The target is a PD(D/E)XK endonuclease domain-containing protein from Natrialbaceae, possibly just one domain of it. Its binding site combines strands, nearby helices and loops rich in acidic residues. The binder is a 77-residue minibinder. Every structure and every change in binding described here is computed, not measured.

Target sequence: MSSGESTNEKGERNEREAANILGRVYGKGNVDKVDAYSNTDPLGFIDVLAAKDPWPVRFVQVKTNRFPPKQQLEYAATADKFDESVCPEVWVRVDREGWRFYEFVGEPGEWHCYLEMDTCDYEATVEAFREAVGFYGGGT

Starting binder: MLVIRARITLFNPEAPRPPRVVDVAVTVDEDVADNDDVSDLALLDKAEVQAQGAEGKSPKAIRRLALIAIRRYRRRR

Structure prediction before any mutation:
Amino acid sequence: MSSGESTNEKGERNEREAANILGRVYGKGNVDKVDAYSNTDPLGFIDVLAAKDPWPVRFVQVKTNRFPPKQQLEYAATADKFDESVCPEVWVRVDREGWRFYEFVGEPGEWHCYLEMDTCDYEATVEAFREAVGFYGGGT
Amino acid sequence: MLVIRARITLFNPEAPRPPRVVDVAVTVDEDVADNDDVSDLALLDKAEVQAQGAEGKSPKAIRRLALIAIRRYRRRR
């Protein structure tokens, strides 16, 4: 950790890393990082958006270190507004351990962890995520 | 016909421990399942889904669980 990094700066760094991971798989032009304080985000939980056929549209909320039960329920209520063609997800960056990738699987606020890293290595994370999401539709 | 099976462990912050476990079976024509031009969503539209341990889950939630099973099957091929 570089000296002087605030909690806000760390969160922004983790959001940029999440966007970069998505960009490596979806293509940089198919990923947008949403302005966190914009009044144009009526859903209020999307930090990074990725869309490219044939992958489902991914709505990613980025968390640092924790995904507390109250937030799990709050995000689930919003995530449940979408059918299965949209993938609401929460990515948790755990200091010194790596990323945890959760996908929404329905009410009442249940989540499935589909990838758990045991390293913070960026390239290893990109490769593991690429394997986890697979190809369009046929994601073997 | 092919039956794609998965055991899926769900994290639920209000549920008693241990986590909830769901067993999913997706029945679909093997020719559809193995056709790379058919998306997972399109495959799901052509499949019959059964789930054990999914009491109280909506049809939409069952379809999300089925997509997990389909994705695992296609990834391992």
């Amino acid at each position: 950790m570089s000296s002087g990094e605030s909690t806000n700066e760390k969160g922004e760094r983790n959001e940029r890393e999440a966007a970069n991971i998505l960009g490596r798989v979806y293509g940089k032009g198919n990923v947008d990082k949403v302005d966190a304080y914009s009044n144009t985000d009526p859903l209020g939980f999307i930090d990074v958006l990725a869309a490219k056929d044939p992958w489902p549209v991914r709505f990613v909320q980025v968390k640092t270190n924790r995904f507390p039960p109250k937030q799990q329920l709050e995000y689930a209520a919003t995530a449940d507004k979408f059918d299965e063609s949209v993938c609401p997800e929460v990515w948790v960056r755990v200091d010194r351990e790596g990323w945890r990738f959760y996908e929404f699987v329905g009410e009442p606020g249940e989540w499935h962890c589909y990838l758990e890293m045991d390293t913070c290595d960026y390239e290893a994370t990109v490769e593991a995520f690429r394997e986890a999401v697979g190809f369009y539709g046929g994601g073997t | 016909m092919l039956v794609i099976r998965a055991r899926i462990t769900l994290f639920n912050p209000e549920a008693p421990r241990p986590p909830r476990v769901v067993d999913v079976a997706v029945t679909v024509d093997e020719d559809v399942a193995d056709n790379d031009d058919v998306s997972d969503l399109a495959l799901l539209d052509k499949a019959e889904v059964q789930a054990q341990g999914a009491e109280g889950k909506s049809p939409k939630a069952i379809r999300r669980l089925a997509l997990i099973a389909i994705r695992r099957y296609r990834r391992r091929r």

Each round makes replacements in the binder, starting from the best design so far, and is judged against that design.

## Round 1

Problem: Is Asp40Pro worth synthesizing for tighter binding?

Solution: No, it is predicted to bind worse. Asp40, in the binder's second helix, has no steady contact, while proline rests against target Tyr136. Proline cannot donate a backbone hydrogen bond, so strain in the helix may outweigh the new contact.

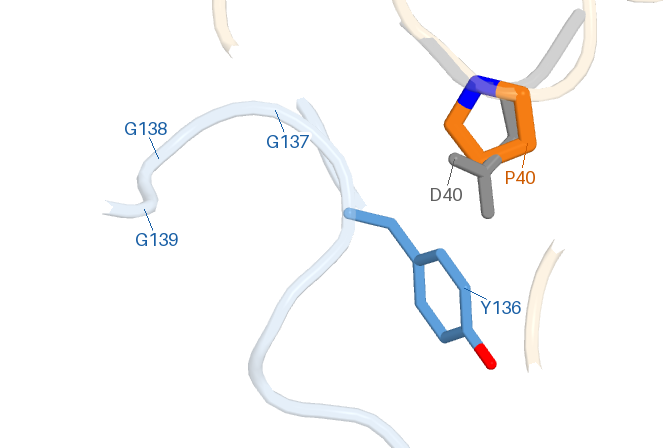
Asp40Pro near target Tyr136, with the old side chain gray, the new one orange and target residues blue. Only one of the repeated predictions is pictured each time, with dashes for its possible hydrogen bonds; a bond that most other predictions lack is treated as absent in the text.

## Round 2

Problem: Do Asn12Lys, Lys57Leu and Ala61Ile improve binding, or are they a liability?

Solution: They are a large predicted liability, leaving no reliable pose. Binder Asn12 and Ala61 only graze the target, but Lys57 forms a salt bridge with target Glu110 and a hydrogen bond to the Glu107 backbone. Leucine's side chain can do neither, though the blame cannot be divided.

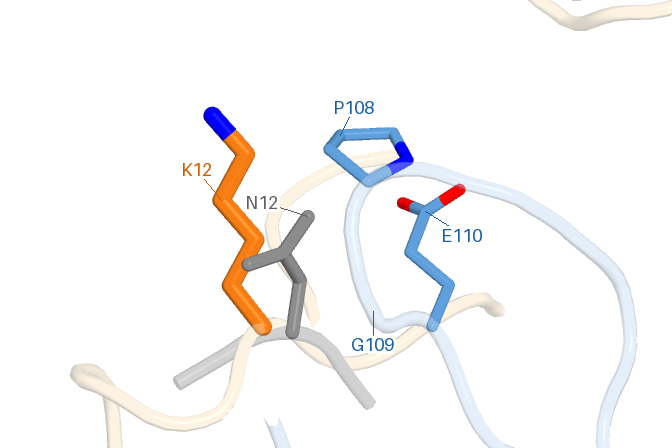
Asn12Lys, laid onto the earlier pose, near target Gly109 and Glu110.

## Round 3

Problem: Before I order Leu10Arg, does it hurt binding?

Solution: Yes, predicted binding suffers badly. Leu10, on the binder's first strand, lies against target Val105 and Glu110, and the arginine variant cannot be placed with confidence. Despite the nearby acid, this spot seems to favor a compact, nonpolar side chain.

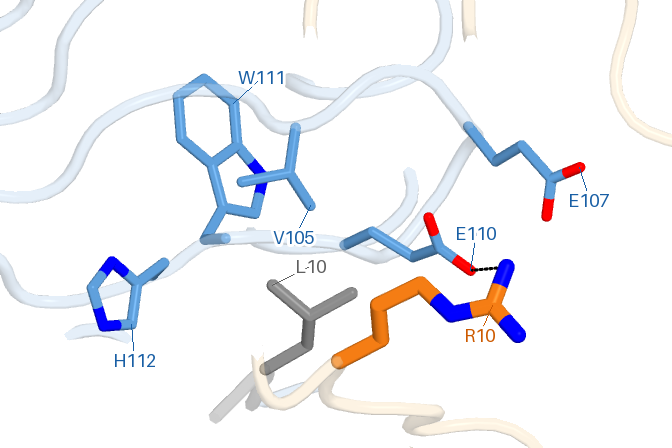
Leu10Arg beside target Val105 and Glu110.

## Round 4

Problem: Is the interaction likely to be reinforced by Arg63Asn and Arg75Ile?

Solution: No, it is expected to be severely undermined. In the binder's third helix, Arg63 pairs with target Glu84, and Arg75 hydrogen-bonds to the target's Ala132 backbone. Both charges go, and the pose becomes uncertain. Either replacement could be responsible.

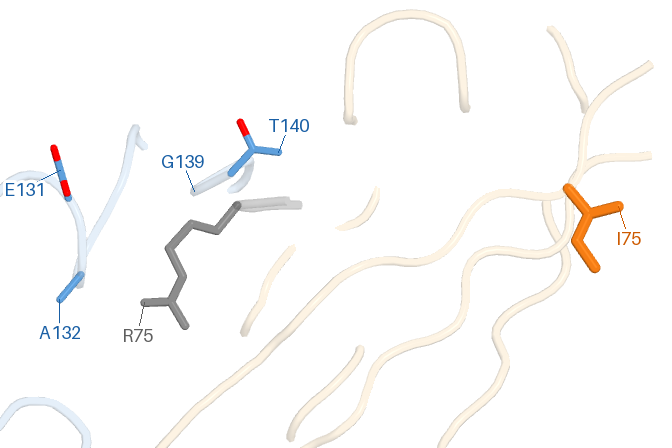
Arg75Ile, laid onto the earlier pose, near target Glu131 and Ala132.

## Round 5

Problem: Is a variant with Leu65Gln and Arg71His worth making?

Solution: No, it is predicted to bind far worse, with no dependable pose. Binder Leu65 covers target Val105, and Arg71 forms a salt bridge with target Glu103. Glutamine makes a nonpolar contact polar, while histidine is shorter than arginine and mostly uncharged, so both may contribute.

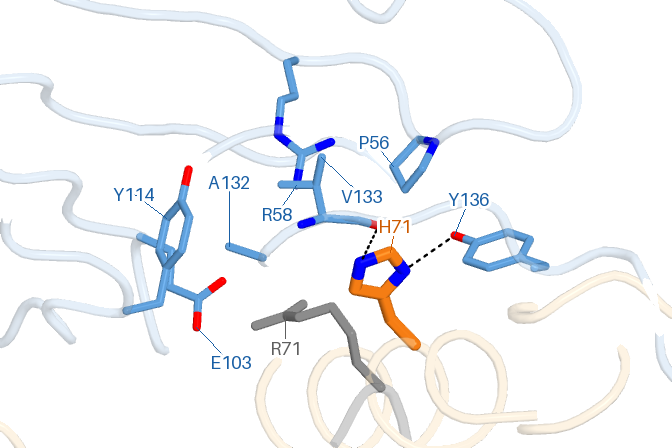
Arg71His near target Glu103 and Val133.

## Round 6

Problem: Are Leu10Trp and Leu67Trp an improvement or a liability?

Solution: They are a serious liability in the prediction. Binder Leu10 sits on target Val105 and Glu110, and Leu67 on target Glu84. With the tryptophans, no convincing complex emerges, perhaps because one or both rings are too bulky.

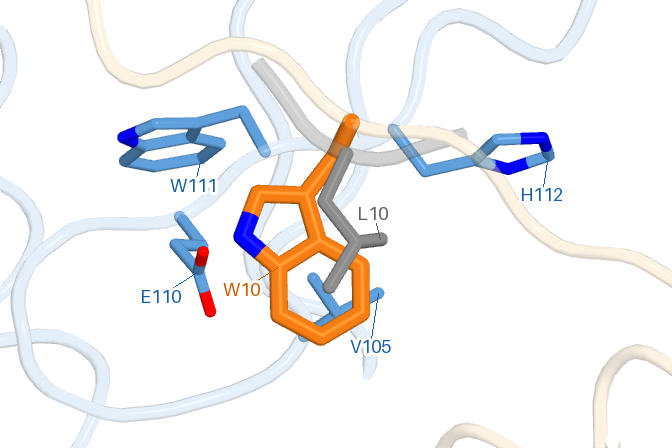
Leu10Trp, laid onto the earlier pose, beside target Val105 and Glu110.

## Round 7

Problem: Before Arg75Met goes on the order sheet, does it hurt binding?

Solution: No, it is predicted to be essentially neutral. Methionine trades arginine's hydrogen bond to the target's Ala132 backbone for packing against that residue, and binder Leu10 gains contact with target His112. The charge at position 75 appears dispensable, but the replacement is not kept.

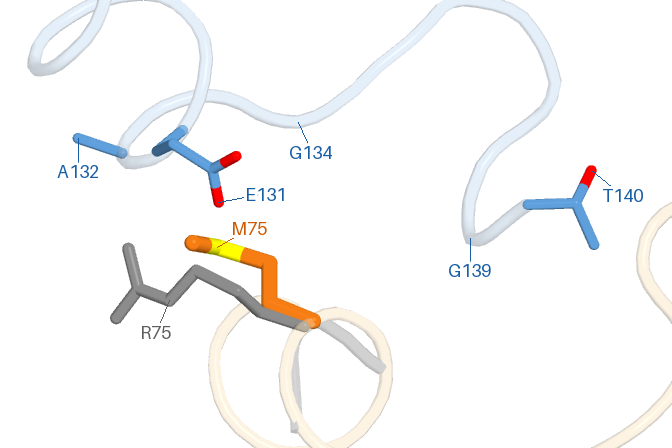
Arg75Met beside target Glu131 and Ala132.

## Round 8

Problem: Is Arg71Val likely to reinforce the interaction?

Solution: No, the modelled interaction is greatly weakened, and the pose is unreliable. Short, uncharged valine cannot reproduce the salt bridge from binder Arg71 to target Glu103. This lone replacement suggests that the pairing matters.

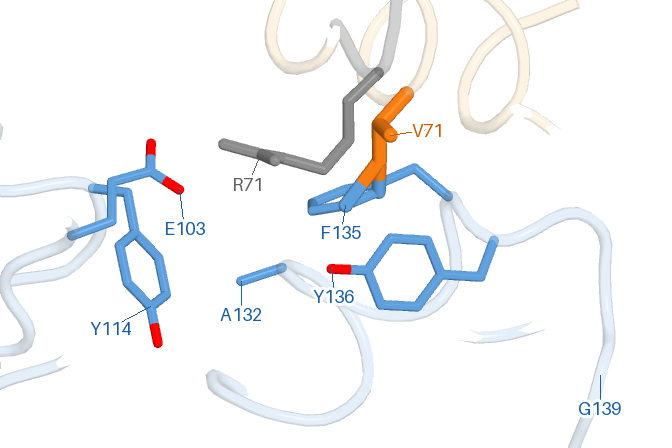
Arg71Val near target Glu103 and Tyr114.

## Round 9

Problem: If I want tighter binding, are Ala66Gly and Arg77Gln worth synthesizing?

Solution: Yes, they are predicted to bind better, and both are carried forward. Neither position, in the third helix and the tail, touches the target steadily before or after. Binder Lys57 gains a hydrogen bond to the target's Gly106 backbone, but Leu67 loses contact with target Glu84, and binder Asp45 moves near that like charge. These mixed shifts do not clearly explain the gain.

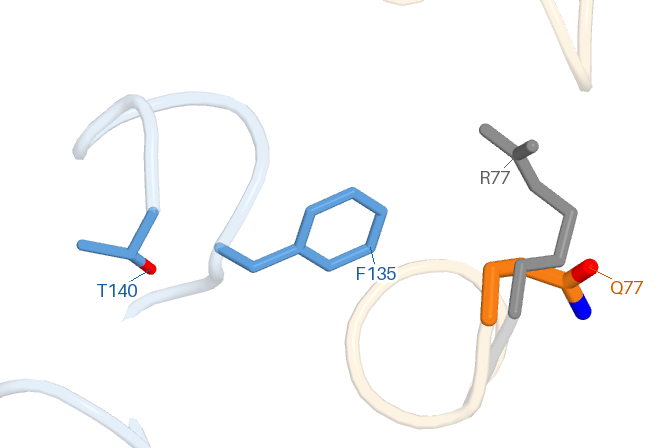
Arg77Gln near target Phe135 and Thr140.

## Round 10

Problem: Do Arg63Gly, Leu65Met and Arg72Leu help or hinder?

Solution: They greatly hinder predicted binding, and no trustworthy pose remains. The original residues engage target Glu84, Val105 and His112, respectively. Glycine removes a salt bridge and may loosen the helix, while leucine removes a hydrogen-bonding side chain. Their separate effects are unknown.

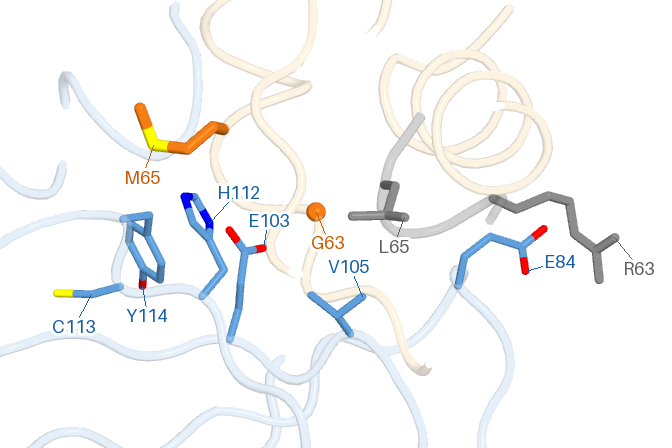
Leu65Met and Arg63Gly, laid onto the earlier pose, near target Val105 and Glu84.

## Round 11

Problem: Before I order Phe11Tyr, will binding suffer?

Solution: Yes, heavily, according to the prediction. Binder Phe11 nestles against target Tyr102 and Cys113, with a backbone hydrogen bond to Trp111. Tyrosine adds only a hydroxyl, yet its complex is uncertain, suggesting little room or no partner for that polar group.

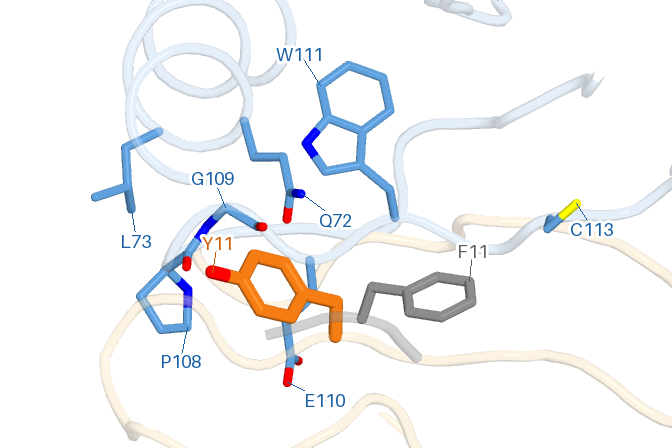
Phe11Tyr, laid onto the earlier pose, near target Trp111 and Cys113.

## Round 12

Problem: Are Phe11Met, Asn12Ser and Pro13Ser likely to reinforce the interaction?

Solution: Yes, it is modelled as stronger, and all three are kept. Met11 retains the backbone bond to target Trp111 and the contact with Tyr102, leaves Cys113, and reaches Phe67, Gln72 and the body of Trp111. Ser12 brushes target Gln72 instead of Glu110, and Ser13 meets Gln72 where proline touched Pro69 and Leu73. Flexible methionine may fit this largely aromatic patch better, but the credit belongs to the trio.

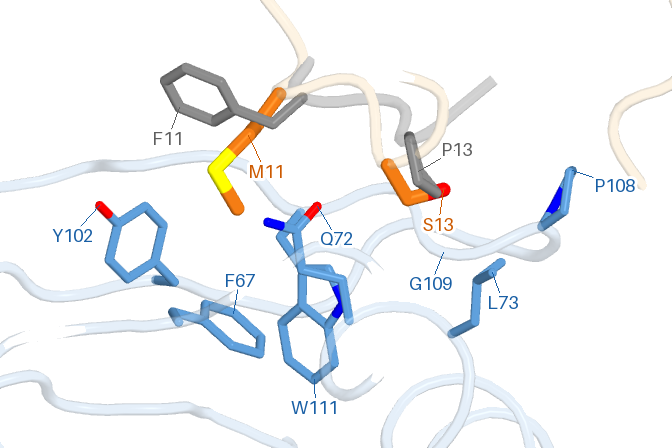
Phe11Met and Pro13Ser near target Phe67, Gln72, Tyr102 and Trp111.

## Round 13

Problem: Is Arg20Lys worth synthesizing for tighter binding?

Solution: Probably not; predicted binding looks unchanged, and arginine stays. Lysine preserves the salt bridge from the binder's second strand to target Glu110, although binder Lys57 loses its hydrogen bond to the target's Glu107 backbone. Either positive side chain seems adequate.

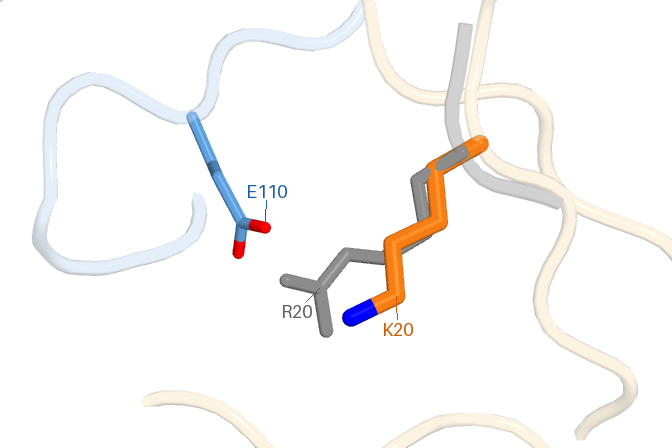
Arg20Lys beside target Glu110.

## Round 14

Problem: Does Gln52Arg improve binding, or is it a liability?

Solution: It improves predicted binding and is carried forward. Neither side chain, on the binder's third strand, makes steady target contact, though binder Asp36 newly meets target Tyr136. Extra positive charge may suit the acidic target, but direct contacts offer no explanation.

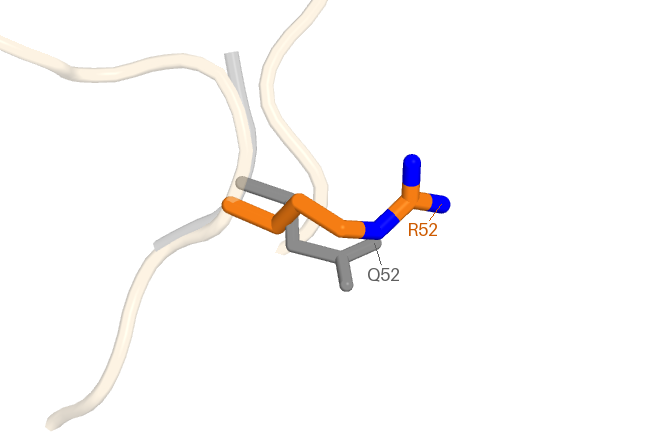
Gln52Arg, with no target residue close enough to draw.

## Round 15

Problem: Before I order Leu10Met with Glu14Arg, do they hurt binding?

Solution: Yes, predicted binding declines. Met10 keeps leucine's contacts with target Val105 and Glu110, and Arg14 leans on target Pro108, which glutamate only skimmed. Elsewhere, new backbone hydrogen bonds appear, but binder Lys60 and Arg64 lose packing against target Asp83 and Val105, respectively. The cause remains unclear.

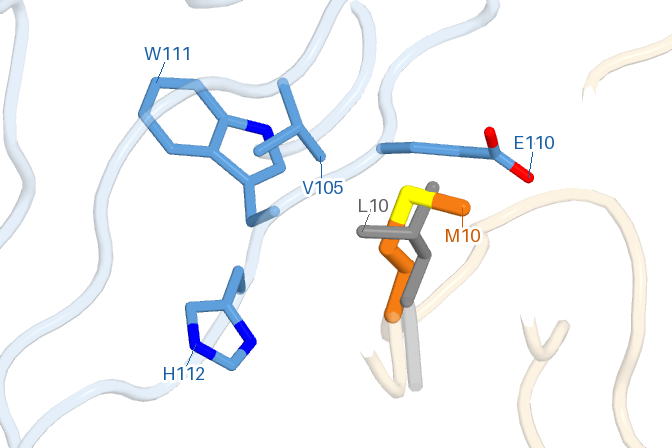
Leu10Met beside target Val105 and Glu110.

## Round 16

Problem: Should Lys60Arg, Arg63His and Ile68Arg reinforce the interaction?

Solution: No, they are predicted to undermine it sharply, leaving the pose in doubt. Binder Lys60 and Arg63 pair with target Asp80 and Glu84, while Ile68 fits against target Glu103 and His112. Histidine may break a salt bridge, and either new arginine may crowd the interface.

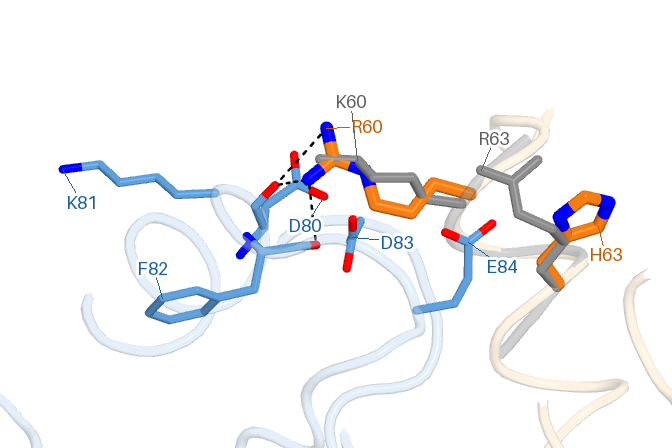
Lys60Arg and Arg63His near target Asp80, Asp83 and Glu84.

## Round 17

Problem: Is Arg71Asn worth making for tighter binding?

Solution: No, it is expected to bind far worse. Asparagine hydrogen-bonds to the target's Val133 backbone, but gives up arginine's packing on that residue and its salt bridge with Glu103. As with valine, the lost reach and charge probably matter.

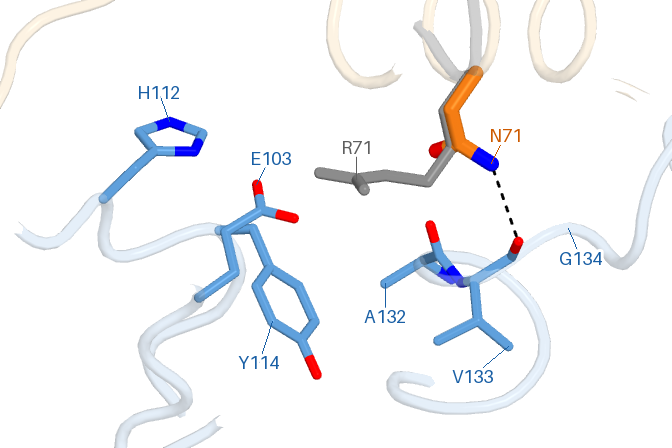
Arg71Asn near target Glu103 and Val133.

## Round 18

Problem: Are Ser39Asp and Lys57Leu an asset or a liability?

Solution: They are a major predicted liability, with no credible pose. Binder Ser39 touches target Pro54, where aspartate would add charge beside a nonpolar ring. Leucine again removes Lys57's links to target Glu107 and Glu110, making it a suspect, though it is never tested alone.

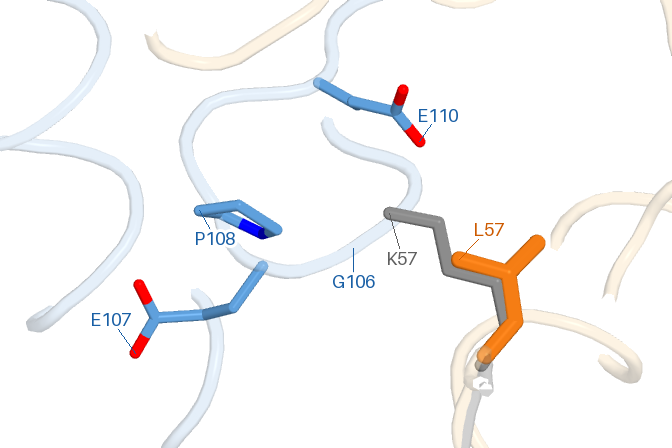
Lys57Leu, laid onto the earlier pose, near target Glu107 and Glu110.

## Round 19

Problem: Before I order Lys60Asn and Leu67Asn, do they hurt binding?

Solution: Yes, predicted binding falls steeply, and the placement is uncertain. Binder Lys60 engages both the charge and the backbone of target Asp80, whereas Leu67 hardly reaches target Glu84. Losing the salt bridge is a plausible cause, but two asparagines could also weaken the helix.

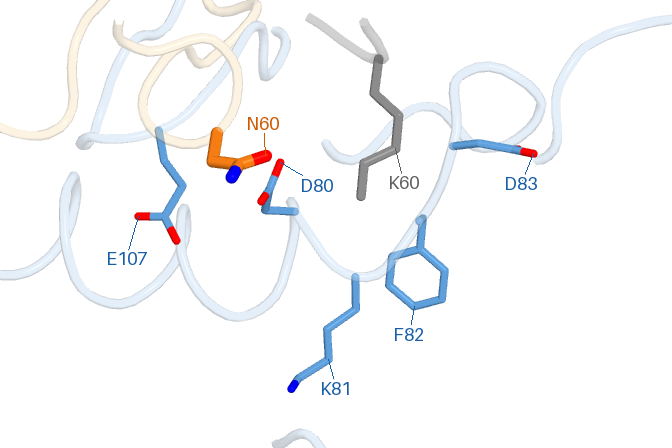
Lys60Asn, laid onto the earlier pose, near target Asp80 and Asp83.

## What the predictions favor

The best design comes from round 14 and carries Phe11Met, Asn12Ser, Pro13Ser, Gln52Arg, Ala66Gly and Arg77Gln. It is predicted to bind far better than the start, with a confidently modelled interface.

Final binder: MLVIRARITLMSSEAPRPPRVVDVAVTVDEDVADNDDVSDLALLDKAEVQARGAEGKSPKAIRRLGLIAIRRYRRRQ

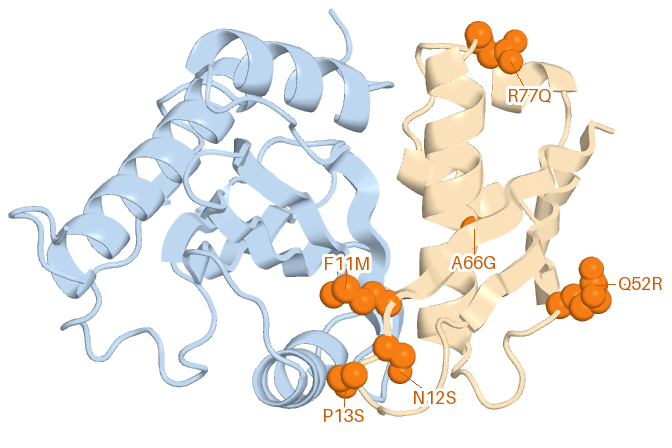
The final complex, with the target pale blue, the binder pale orange and the changed side chains as orange spheres.

The predictions favor long, positive binder side chains facing the target's acids. The clearest case is Arg71 against target Glu103. Lys57, Lys60 and Arg63 pair with target Glu110, Asp80 and Glu84, though they are tested only in combinations. Position 20 accepts arginine or lysine. Binder Arg64, never replaced, hydrogen-bonds to the backbone of target Phe82, Asp83 and Val86.

Nonpolar contacts complete the modelled interface: binder Leu10 and Leu65 on target Val105, Ile68 on His112, and Met11 among Phe67, Tyr102 and Trp111, with serines following at binder positions 12 and 13. Position 75 tolerates methionine, and positions without direct contacts can still offer gains.

The predictions argue against arginine at binder position 10, tyrosine at 11, proline at 40, and short, uncharged residues at 71.